Antibody variants against a DUF4326 domain-containing protein

The target is a DUF4326 domain-containing protein from Pseudomonadota: MTPQRIVLSRRAGFDLQALSHALNGLPAQSVARPGRWGNPFTIDDVVAELGVDGAKAQAEAVARYSRWVRGELVMERAPPALEEIRAALAGRNLACWCKAGTPCHADTLIALANA

The starting antibody Fv, numbered sequentially along each chain, is: VH: EVQLVESGGGLVQPGGSLRLSCAASGFTFSDSGMNWVRQAPGKGLEWVGEILSKNLGGTTHYAESVKGRFTISRDDSKNSLYLQMNSLKTEDTAVYYCARDTLSGYNVGGGDIGMDPWGQGTTVTVSS VL: DIVMTQTPLSLSVTPGQPASISCKSSQSLLFSDGDTYLNWVLQKPGQSPQRLIYAVSNRASGVPDRFSGSGSGTDFTLKISRVEAEDVGVYYCMQAPDGYTFGQGTKLEIK

Predicted complex (target, then binder):
């Protein structure tokens, strides 16, 4: 079973765990803000800083996340440790609001948790 | 800086029609859902409806009080949100606000669902 | 439709004293992702609404730390630890993501 991203939906009847189990038999975990697994780097902050469009801002926010969790970018808040990521997220599909096929920190977390 | 400016309000007779506009700037409009919210004189806030970003399906949803009479649309090339109001009633008299939905198709890691910022509002008066 | 009920509808507070506003929903606001998207909005006299709190307990940018939100399920609370003159206005809770529904509003005045 390979953990995958799941896109959250506002549509009536959406059930994250049911969808996750139907997909590949794995349980799901949301990694969206404001939860502890959320990406603290927002599109609005990147746009304000760099003046780039939304797609470029999203890619940059995810790149910043990847650097942050690897200790290459320092913030006031420390990133989750690798062993915390593995303990909590390994073997789980990870859900976020990002559309399929676009950059998402969920991809970073899947890779780190299941390596 | 993010700005939302509503226009198109005015005086209209019952049964009439009016089209409101909301001009957006300071963010990537096409990535954000948008809302209309109204406030009748001396009353509280009432959500009118929404239109999601294309990345989230581009769908519209309306409050029961306006369903079938109001239509929300957007033109991403013009950074503009619209509210077409038909079959207006005196009860539709209100200040109409547009507000950016904080959930976007590119809001990485964001489970922030709400409205921020809000425009300054445009007044619609439905009276004989 | 989800109904949001606020109490009290009006509150008169001596400056420097705490204030508390209750918001109750007709059904649980726990979303299937395990999060709750309850917002608080403030409309100061003569102004447009502005976001105060999102996702139950997170302050919006620029909101002083004397404001705090709490709650879960159907019961939510906004607290102001020390009311100041600039806090006057009408406070609304708002549910998401199943459409948006506002409470009736709570008018806060200085005594």
């Amino acid at each position: 079973m390979t953990p995958q991203r799941i896109v959250l939906s506002r549509r009536a009847g959406f059930d994250l765990q049911a969808l996750s189990h139907a997909l590949n038999g794995l349980p799901a975990q949301s990694v969206a803000r404001p939860g502890r697994w959320g990406n603290p780097f927002t599109i609005d902050d990147v746009v304000a800083e760099l003046g780039v469009d939304g797609a470029k801002a999203q890619a940059e926010a995810v790149a910043r996340y990847s650097r942050w969790v690897r200790g290459e970018l320092v913030m006031e808040r420390a990133p989750p440790a690798l062993e915390e990521i593995r303990a909590a997220l390994a073997g789980r599909n990870l859900a976020c609001w990002c559309k399929a096929g676009t950059p998402c920190h969920a991809d970073t977390l899947i890779a780190l948790a299941n390596a | 800086e993010v700005q939302l400016v509503e226009s198109g309000g005015g005086l209209v007779q019952p049964g009439g029609s009016l089209r409101l506009s909301c001009a957006a700037s300071g963010f990537t409009f096409s990535d954000s859902g948008m809302n209309w919210v109204r406030q009748a004189p001396g009353k509280g806030l009432e959500w009118v409806g929404e239109i999601l970003s294309k990345n989230l399906g581009g769908t519209t949803h309306y409050a029961e009080s306006v369903k079938g009479r109001f239509t929300i649309s957007r033109d991403d090339s013009k950074n503009s949100l619209y509210l077409q109001m038909n079959s207006l009633k005196t009860e539709d008299t209100a200040v109409y606000y547009c507000a950016r939905d904080t959930l976007s198709g590119y809001n990485v890691g964001g489970g922030d669902i709400g409205m921020d910022p809000w425009g300054q509002g445009t007044t619609v008066t439905v009276s004989s | 439709d989800i109904v949001m009920t606020q109490t009290p509808l009006s509150l008169s507070v001596t400056p420097g004293q705490p204030a508390s506003i209750s918001c109750k929903s007709s059904q649980s606001l726990l979303f299937s992702d395990g999060d709750t998207y309850l917002n608080w909005v403030l409309q100061k006299p003569g102004q447009s609404p502005q976001r105060l709190i999102y996702a139950v307990s997170n302050r919006a940018s620029g909101v002083p730390d004397r404001f705090s939100g709490s709650g879960s399920g159907t019961d939510f609370t906004l607290k102001i630890s020390r009311v100041e003159a600039e806090d006057v206005g009408v406070y609304y809770c708002m549910q998401a993501p199943d459409g948006y529904t506002f409470g009736q509003g709570t008018k806060l005045e200085i005594k």

Every structure and every change in binding here is computed, not measured.

1. Is VH Leu103→Val with VL Tyr100→His predicted to enhance affinity, reduce it or leave it alone? To reduce it. The edits shorten a hydrophobic side chain in CDR-H3 and put a smaller, more polar ring in CDR-L3. Neither this mutant nor its parent, the starting design, can be placed reliably on the target, so contacts cannot tell us why.

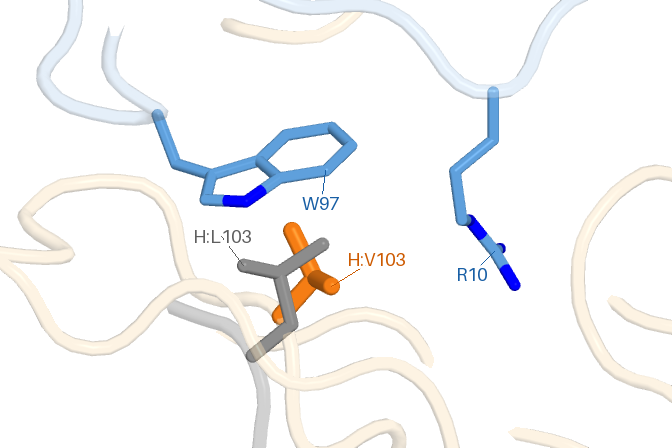
VH Leu103→Val is shown with target Arg10 and Trp97, with the old side chain gray, the new one orange and target residues blue. Here and below, any dashes link polar atoms that lie close in one sampled model; a bond that most other predictions lack is treated as absent in the text.

2. If we swap in VH Gly105→Ile, does the modelled hold on the target change? Yes, it loosens. A branched side chain may restrict CDR-H3 where glycine lets it bend, but with no dependable pose that remains a guess.

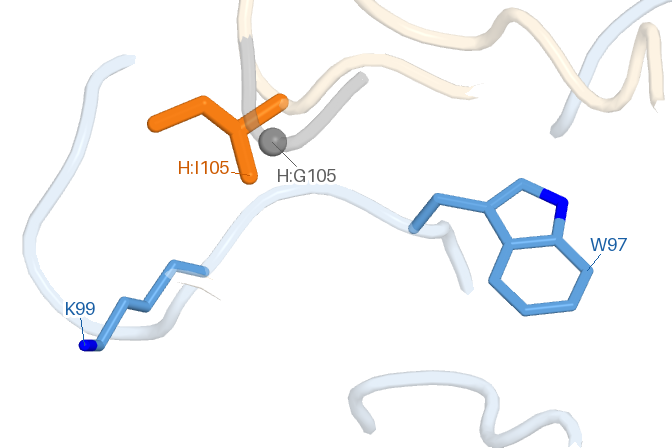
VH Gly105→Ile is shown with target Trp97 and Lys99.

3. Does VH Leu103→Thr make a stronger binder? No, it is predicted to be weaker. Again there are no trustworthy contacts to read. Threonine, like valine, is short and branches close to the backbone, so this position may prefer leucine's longer hydrophobic reach.

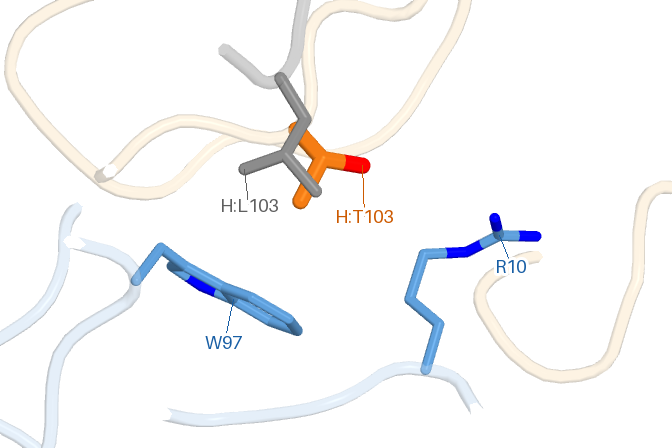
VH Leu103→Thr is shown with target Arg10 and Trp97.

4. Suppose we pair VH Leu103→Thr with VH Gly109→Lys: is binding predicted to drop? Yes, it is. Adding a long, positive side chain to CDR-H3 does not rescue the threonine mutant, and the pose is too uncertain to show what the lysine does. The starting design remains the parent.

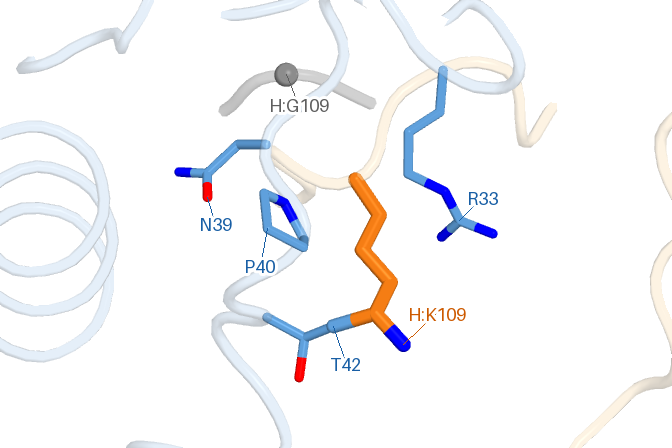
VH Gly109→Lys is shown with target Arg33, Asn39, Pro40 and Thr42, with the old binder laid onto the new pose.

5. What should we expect of VH Leu56→Asp with VL Asp33→Phe? Predicted binding is greatly improved, and this mutant becomes the parent. We now have a credible pose. In CDR-L1, VL Phe33 rests against target Leu8, Phe14, Leu16 and Trp97, a hydrophobic patch that suits an aromatic ring. In CDR-H2, VH Asp56 just grazes target Lys99, whose charge complements its own. Since the edits arrive together, this comparison cannot divide the credit.

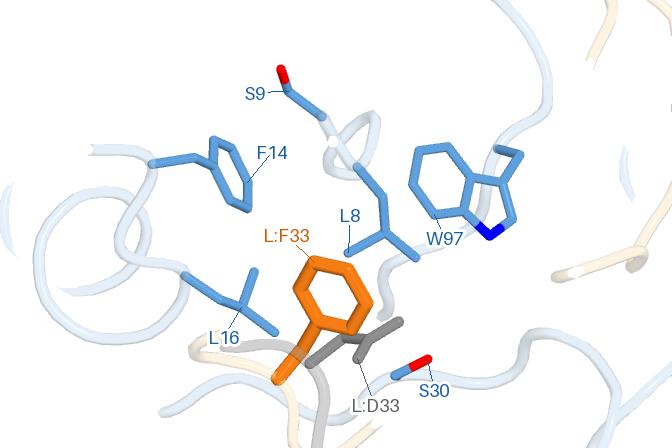
VL Asp33→Phe is shown with target Leu8, Phe14, Leu16 and Trp97.

6. How would you class the reversal VH Asp56→Leu: enhancing, reducing or neutral? It reduces computed affinity. The faint contact with target Lys99 goes, and leucine finds no lasting partner. VH Tyr106 also leaves target Gly54, and VL Pro97 leaves target Ala12. This single edit shows that the aspartate contributes, plausibly through attraction to the lysine, so it stays.

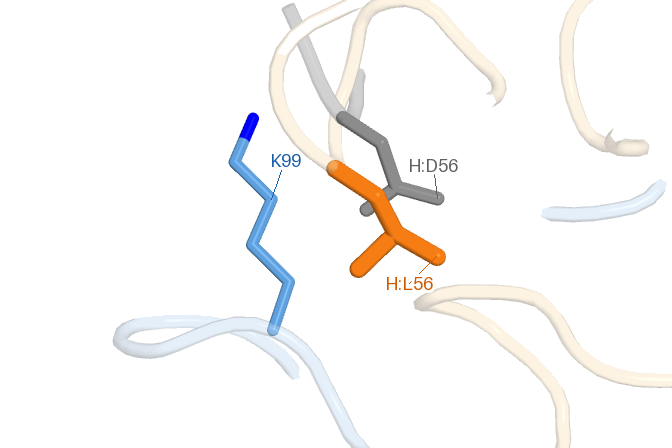
VH Asp56→Leu is shown with target Lys99.

7. With both VH Asp56→Leu and VL Pro97→Phe, does the antibody hold on any differently? Yes, it is predicted to lose much of its hold. In the parent, VH Asp56 skims target Lys99 and VL Pro97 lies against target Ala12, whereas the mutant has no reliable pose. The fall exceeds that of the leucine alone, suggesting that CDR-L3 benefits from proline's rigidity or lacks room for phenylalanine.

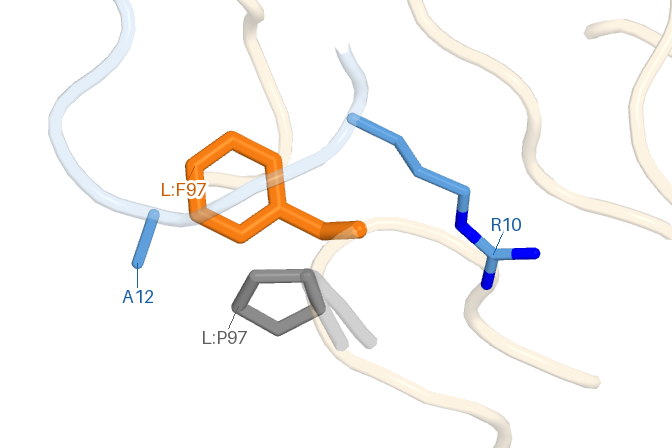
VL Pro97→Phe is shown with target Arg10 and Ala12.

8. Is a mutant carrying VH Gly111→Arg and VL Asp35→Lys a stronger binder? No, it is modelled as far weaker. The parent's VH Gly111 hydrogen-bonds to target Arg33, backbone to backbone, while VL Asp35 brushes target Ser30. The mutant cannot be placed with confidence. Added bulk and positive charge near a target arginine could be responsible, though we cannot single out either edit.

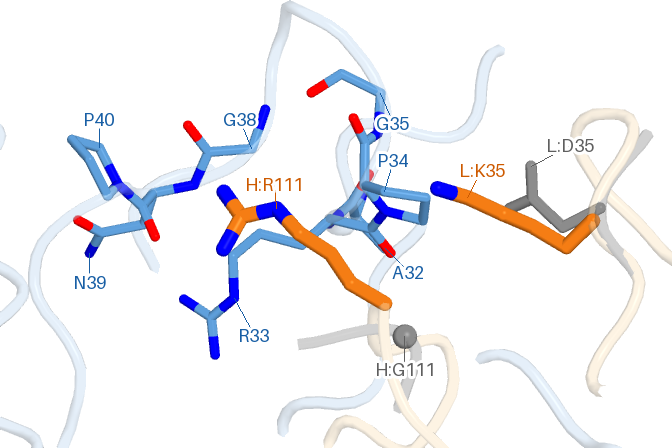
VH Gly111→Arg and VL Asp35→Lys are shown with target Ala32, Arg33, Pro34 and Asn39, with the mutant laid onto the parent's pose.

9. Assume we introduce VH Ile113→Val and VL Tyr37→Phe: does predicted binding fall? Yes, it falls. VH Ile113 packs against target Arg10 and Trp97, but the shorter valine keeps only a glancing contact with the arginine. The ring at VL position 37 meets target Trp97 with or without its hydroxyl. VL Tyr100 loses its hydrogen bond to target Arg10, although the VH Gly110 backbone gains one to target Trp97. Looser contact around the arginine is a plausible cause, but neither edit is tested alone.

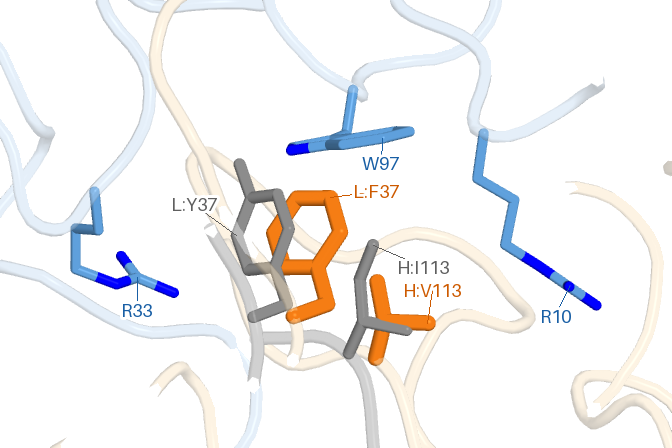
VH Ile113→Val and VL Tyr37→Phe are shown with target Arg10, Arg33 and Trp97.

10. How is VL Tyr37→Phe with VL Asp98→Gly expected to compare with the parent? Binding is likely impaired. VL Phe37 again keeps the contact with target Trp97. VL Asp98 engages target Arg11 through a salt bridge, packing and a backbone hydrogen bond, all of which glycine trades for backbone bonding to target Arg10. VL Pro97 also slips off target Ala12, and VL Tyr100 loses its bond to target Arg10. The missing charge pair may matter, as may the hydroxyl absent from both this mutant and the previous one.

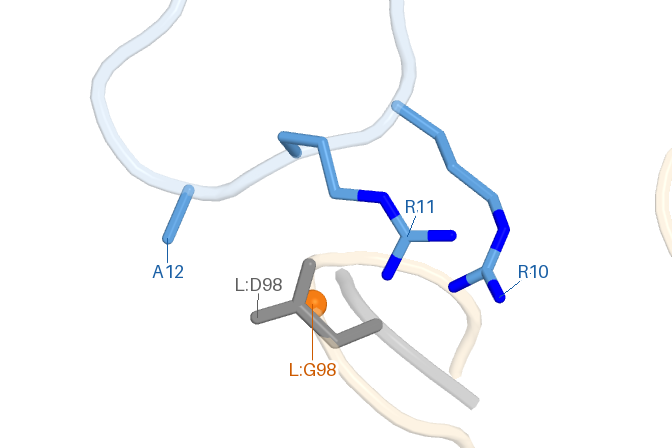
VL Asp98→Gly is shown with target Arg10, Arg11 and Ala12.

11. Would you call VH Val108→Gly with VL Phe33→Asp enhancing, reducing or neutral for affinity? Reducing, by prediction. VH Val108 nestles against target Asn39, Ile43 and Gln58, and its backbone bonds to target Arg33, while glycine only skims that area. VL Asp33 retains just target Leu8 from the hydrophobic patch. Elsewhere, VH Glu50 loses its salt bridge to target Arg11, and VH Tyr106 and Ile113 come away from target Gly54 and Arg10, respectively. Both edits remove packing, so either could contribute.

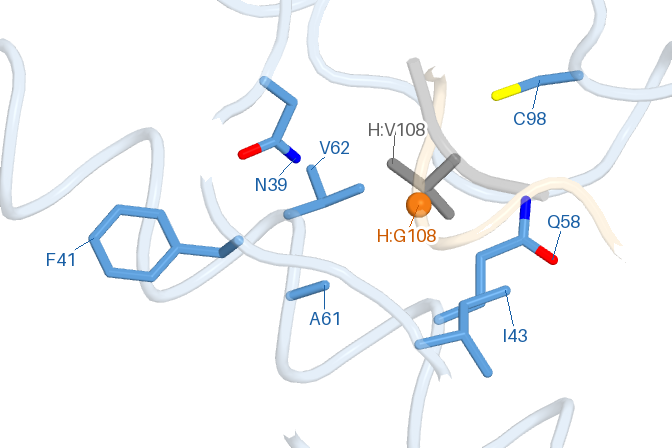
VH Val108→Gly is shown with target Asn39, Phe41, Ile43, Gln58 and Cys98.

12. If we swap in VH Leu52→Glu and VL Phe33→Asp, does the grip change? Yes, it is predicted to tighten, and this mutant becomes the parent. VH Leu52 hardly reaches target Arg11, and the glutamate has no consistent partner. VL Asp33 again keeps only target Leu8, but its neighbours adjust: VL Phe31 settles on target Trp97, and VL Ser32 packs against target Phe14 instead of bonding to its backbone. VL Pro97 shifts from target Ala12 to target Arg10, which VH Ile113 releases. The edited residues' own contacts do not explain the gain, though extra negative charge may suit this arginine-rich surface.

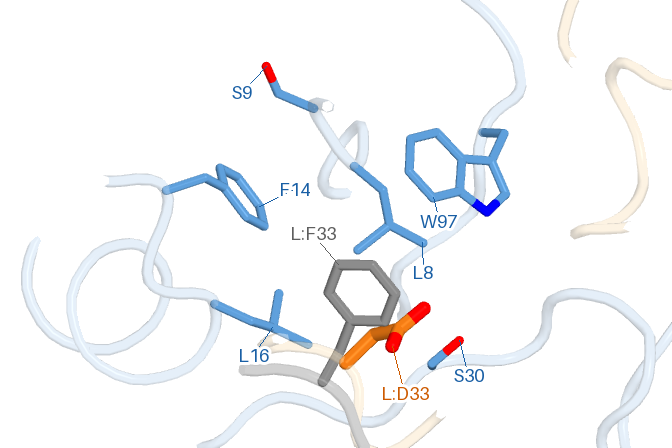
VL Phe33→Asp is shown with target Leu8, Phe14, Leu16 and Trp97.

13. Does VL Gly99→Tyr give a stronger binder? No, a far weaker one is predicted. The glycine makes no stable target contact, and the tyrosine gains a backbone hydrogen bond to target Arg10. Yet VL Pro97 loses its packing against that arginine, as does VL Ser32 against target Phe14. Perhaps CDR-L3 needs glycine's small size or flexibility to seat its neighbours.

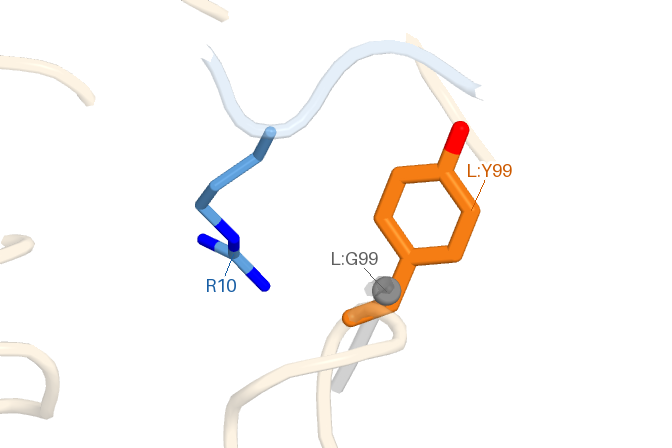
VL Gly99→Tyr is shown with target Arg10.

14. Suppose we make VH Val108→Ala: is binding predicted to drop? No, it is predicted to rise, and the edit is carried forward. In this parent, valine packs against target Ile43, Gln58 and Cys98. Alanine keeps the isoleucine contact while its backbone hydrogen-bonds to target Arg33 and Gln58. Next door, VH Asn107 gains hydrogen bonds to target Arg33 and Trp97 and packs against the latter, although VH Arg100 loses a salt bridge to target Asp44. A methyl group may let the loop settle closer while preserving packing that glycine cannot supply.

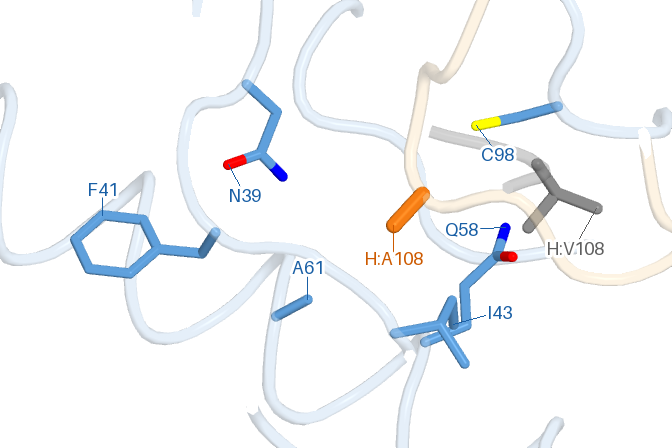
VH Val108→Ala is shown with target Asn39, Ile43, Gln58 and Cys98, with the old binder laid onto the new pose.

15. What outcome do you expect from VH Asp101→Gln with VH Gly111→Ala? Computed binding is severely impaired, so the parent stands. Neutral glutamine reduces the salt bridge with target Arg10 to a marginal contact. VH Ala111 keeps the backbone bond to target Arg33 and adds packing against target Trp97, but VL Ser32 and Ala55 lose their packing against target Phe14 and Pro34, respectively. The lost charge pair is a natural suspect, though the added methyl may also displace nearby loops.

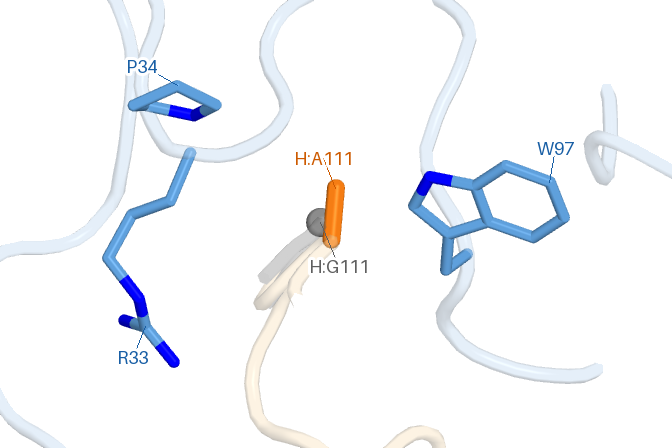
VH Gly111→Ala is shown with target Arg33, Pro34 and Trp97.

The best design overall is mutant 14, which differs from the start by VH Leu52→Glu, Leu56→Asp and Val108→Ala. It has a confidently modelled interface and is predicted to bind far better than the start.

Its sequence is: VH: EVQLVESGGGLVQPGGSLRLSCAASGFTFSDSGMNWVRQAPGKGLEWVGEIESKNDGGTTHYAESVKGRFTISRDDSKNSLYLQMNSLKTEDTAVYYCARDTLSGYNAGGGDIGMDPWGQGTTVTVSS VL: DIVMTQTPLSLSVTPGQPASISCKSSQSLLFSDGDTYLNWVLQKPGQSPQRLIYAVSNRASGVPDRFSGSGSGTDFTLKISRVEAEDVGVYYCMQAPDGYTFGQGTKLEIK

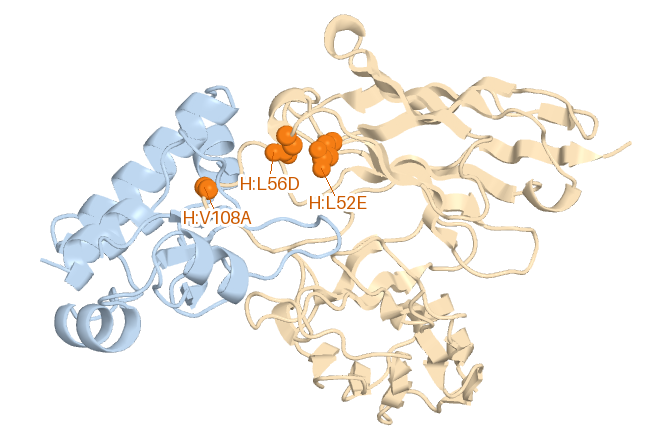
The whole final complex is shown with the target pale blue, the binder pale orange and the side chains that differ from the start as orange spheres.

So what does this target want? The predictions favor acidic side chains facing its basic loops: VH Glu50 and Asp101 at target Arg10, and VH Asp56 at target Lys99. They favor hydrophobic and aromatic packing around target Trp97, supplied by VH Leu103 and Ile113 and by VL Phe31 and Tyr37, with VL Pro97 and Tyr100 against target Arg10. They also favor small residues in CDR-H3, where the backbones of VH Ala108, Gly109 and Gly111 bond to target Arg33.

They disfavor bulk at VH Gly105, VL Pro97 and VL Gly99, and a shorter side chain at VH Leu103. On the less certain evidence of paired edits, they also argue against adding positive charge or removing the acids that meet target Arg10 and Arg11.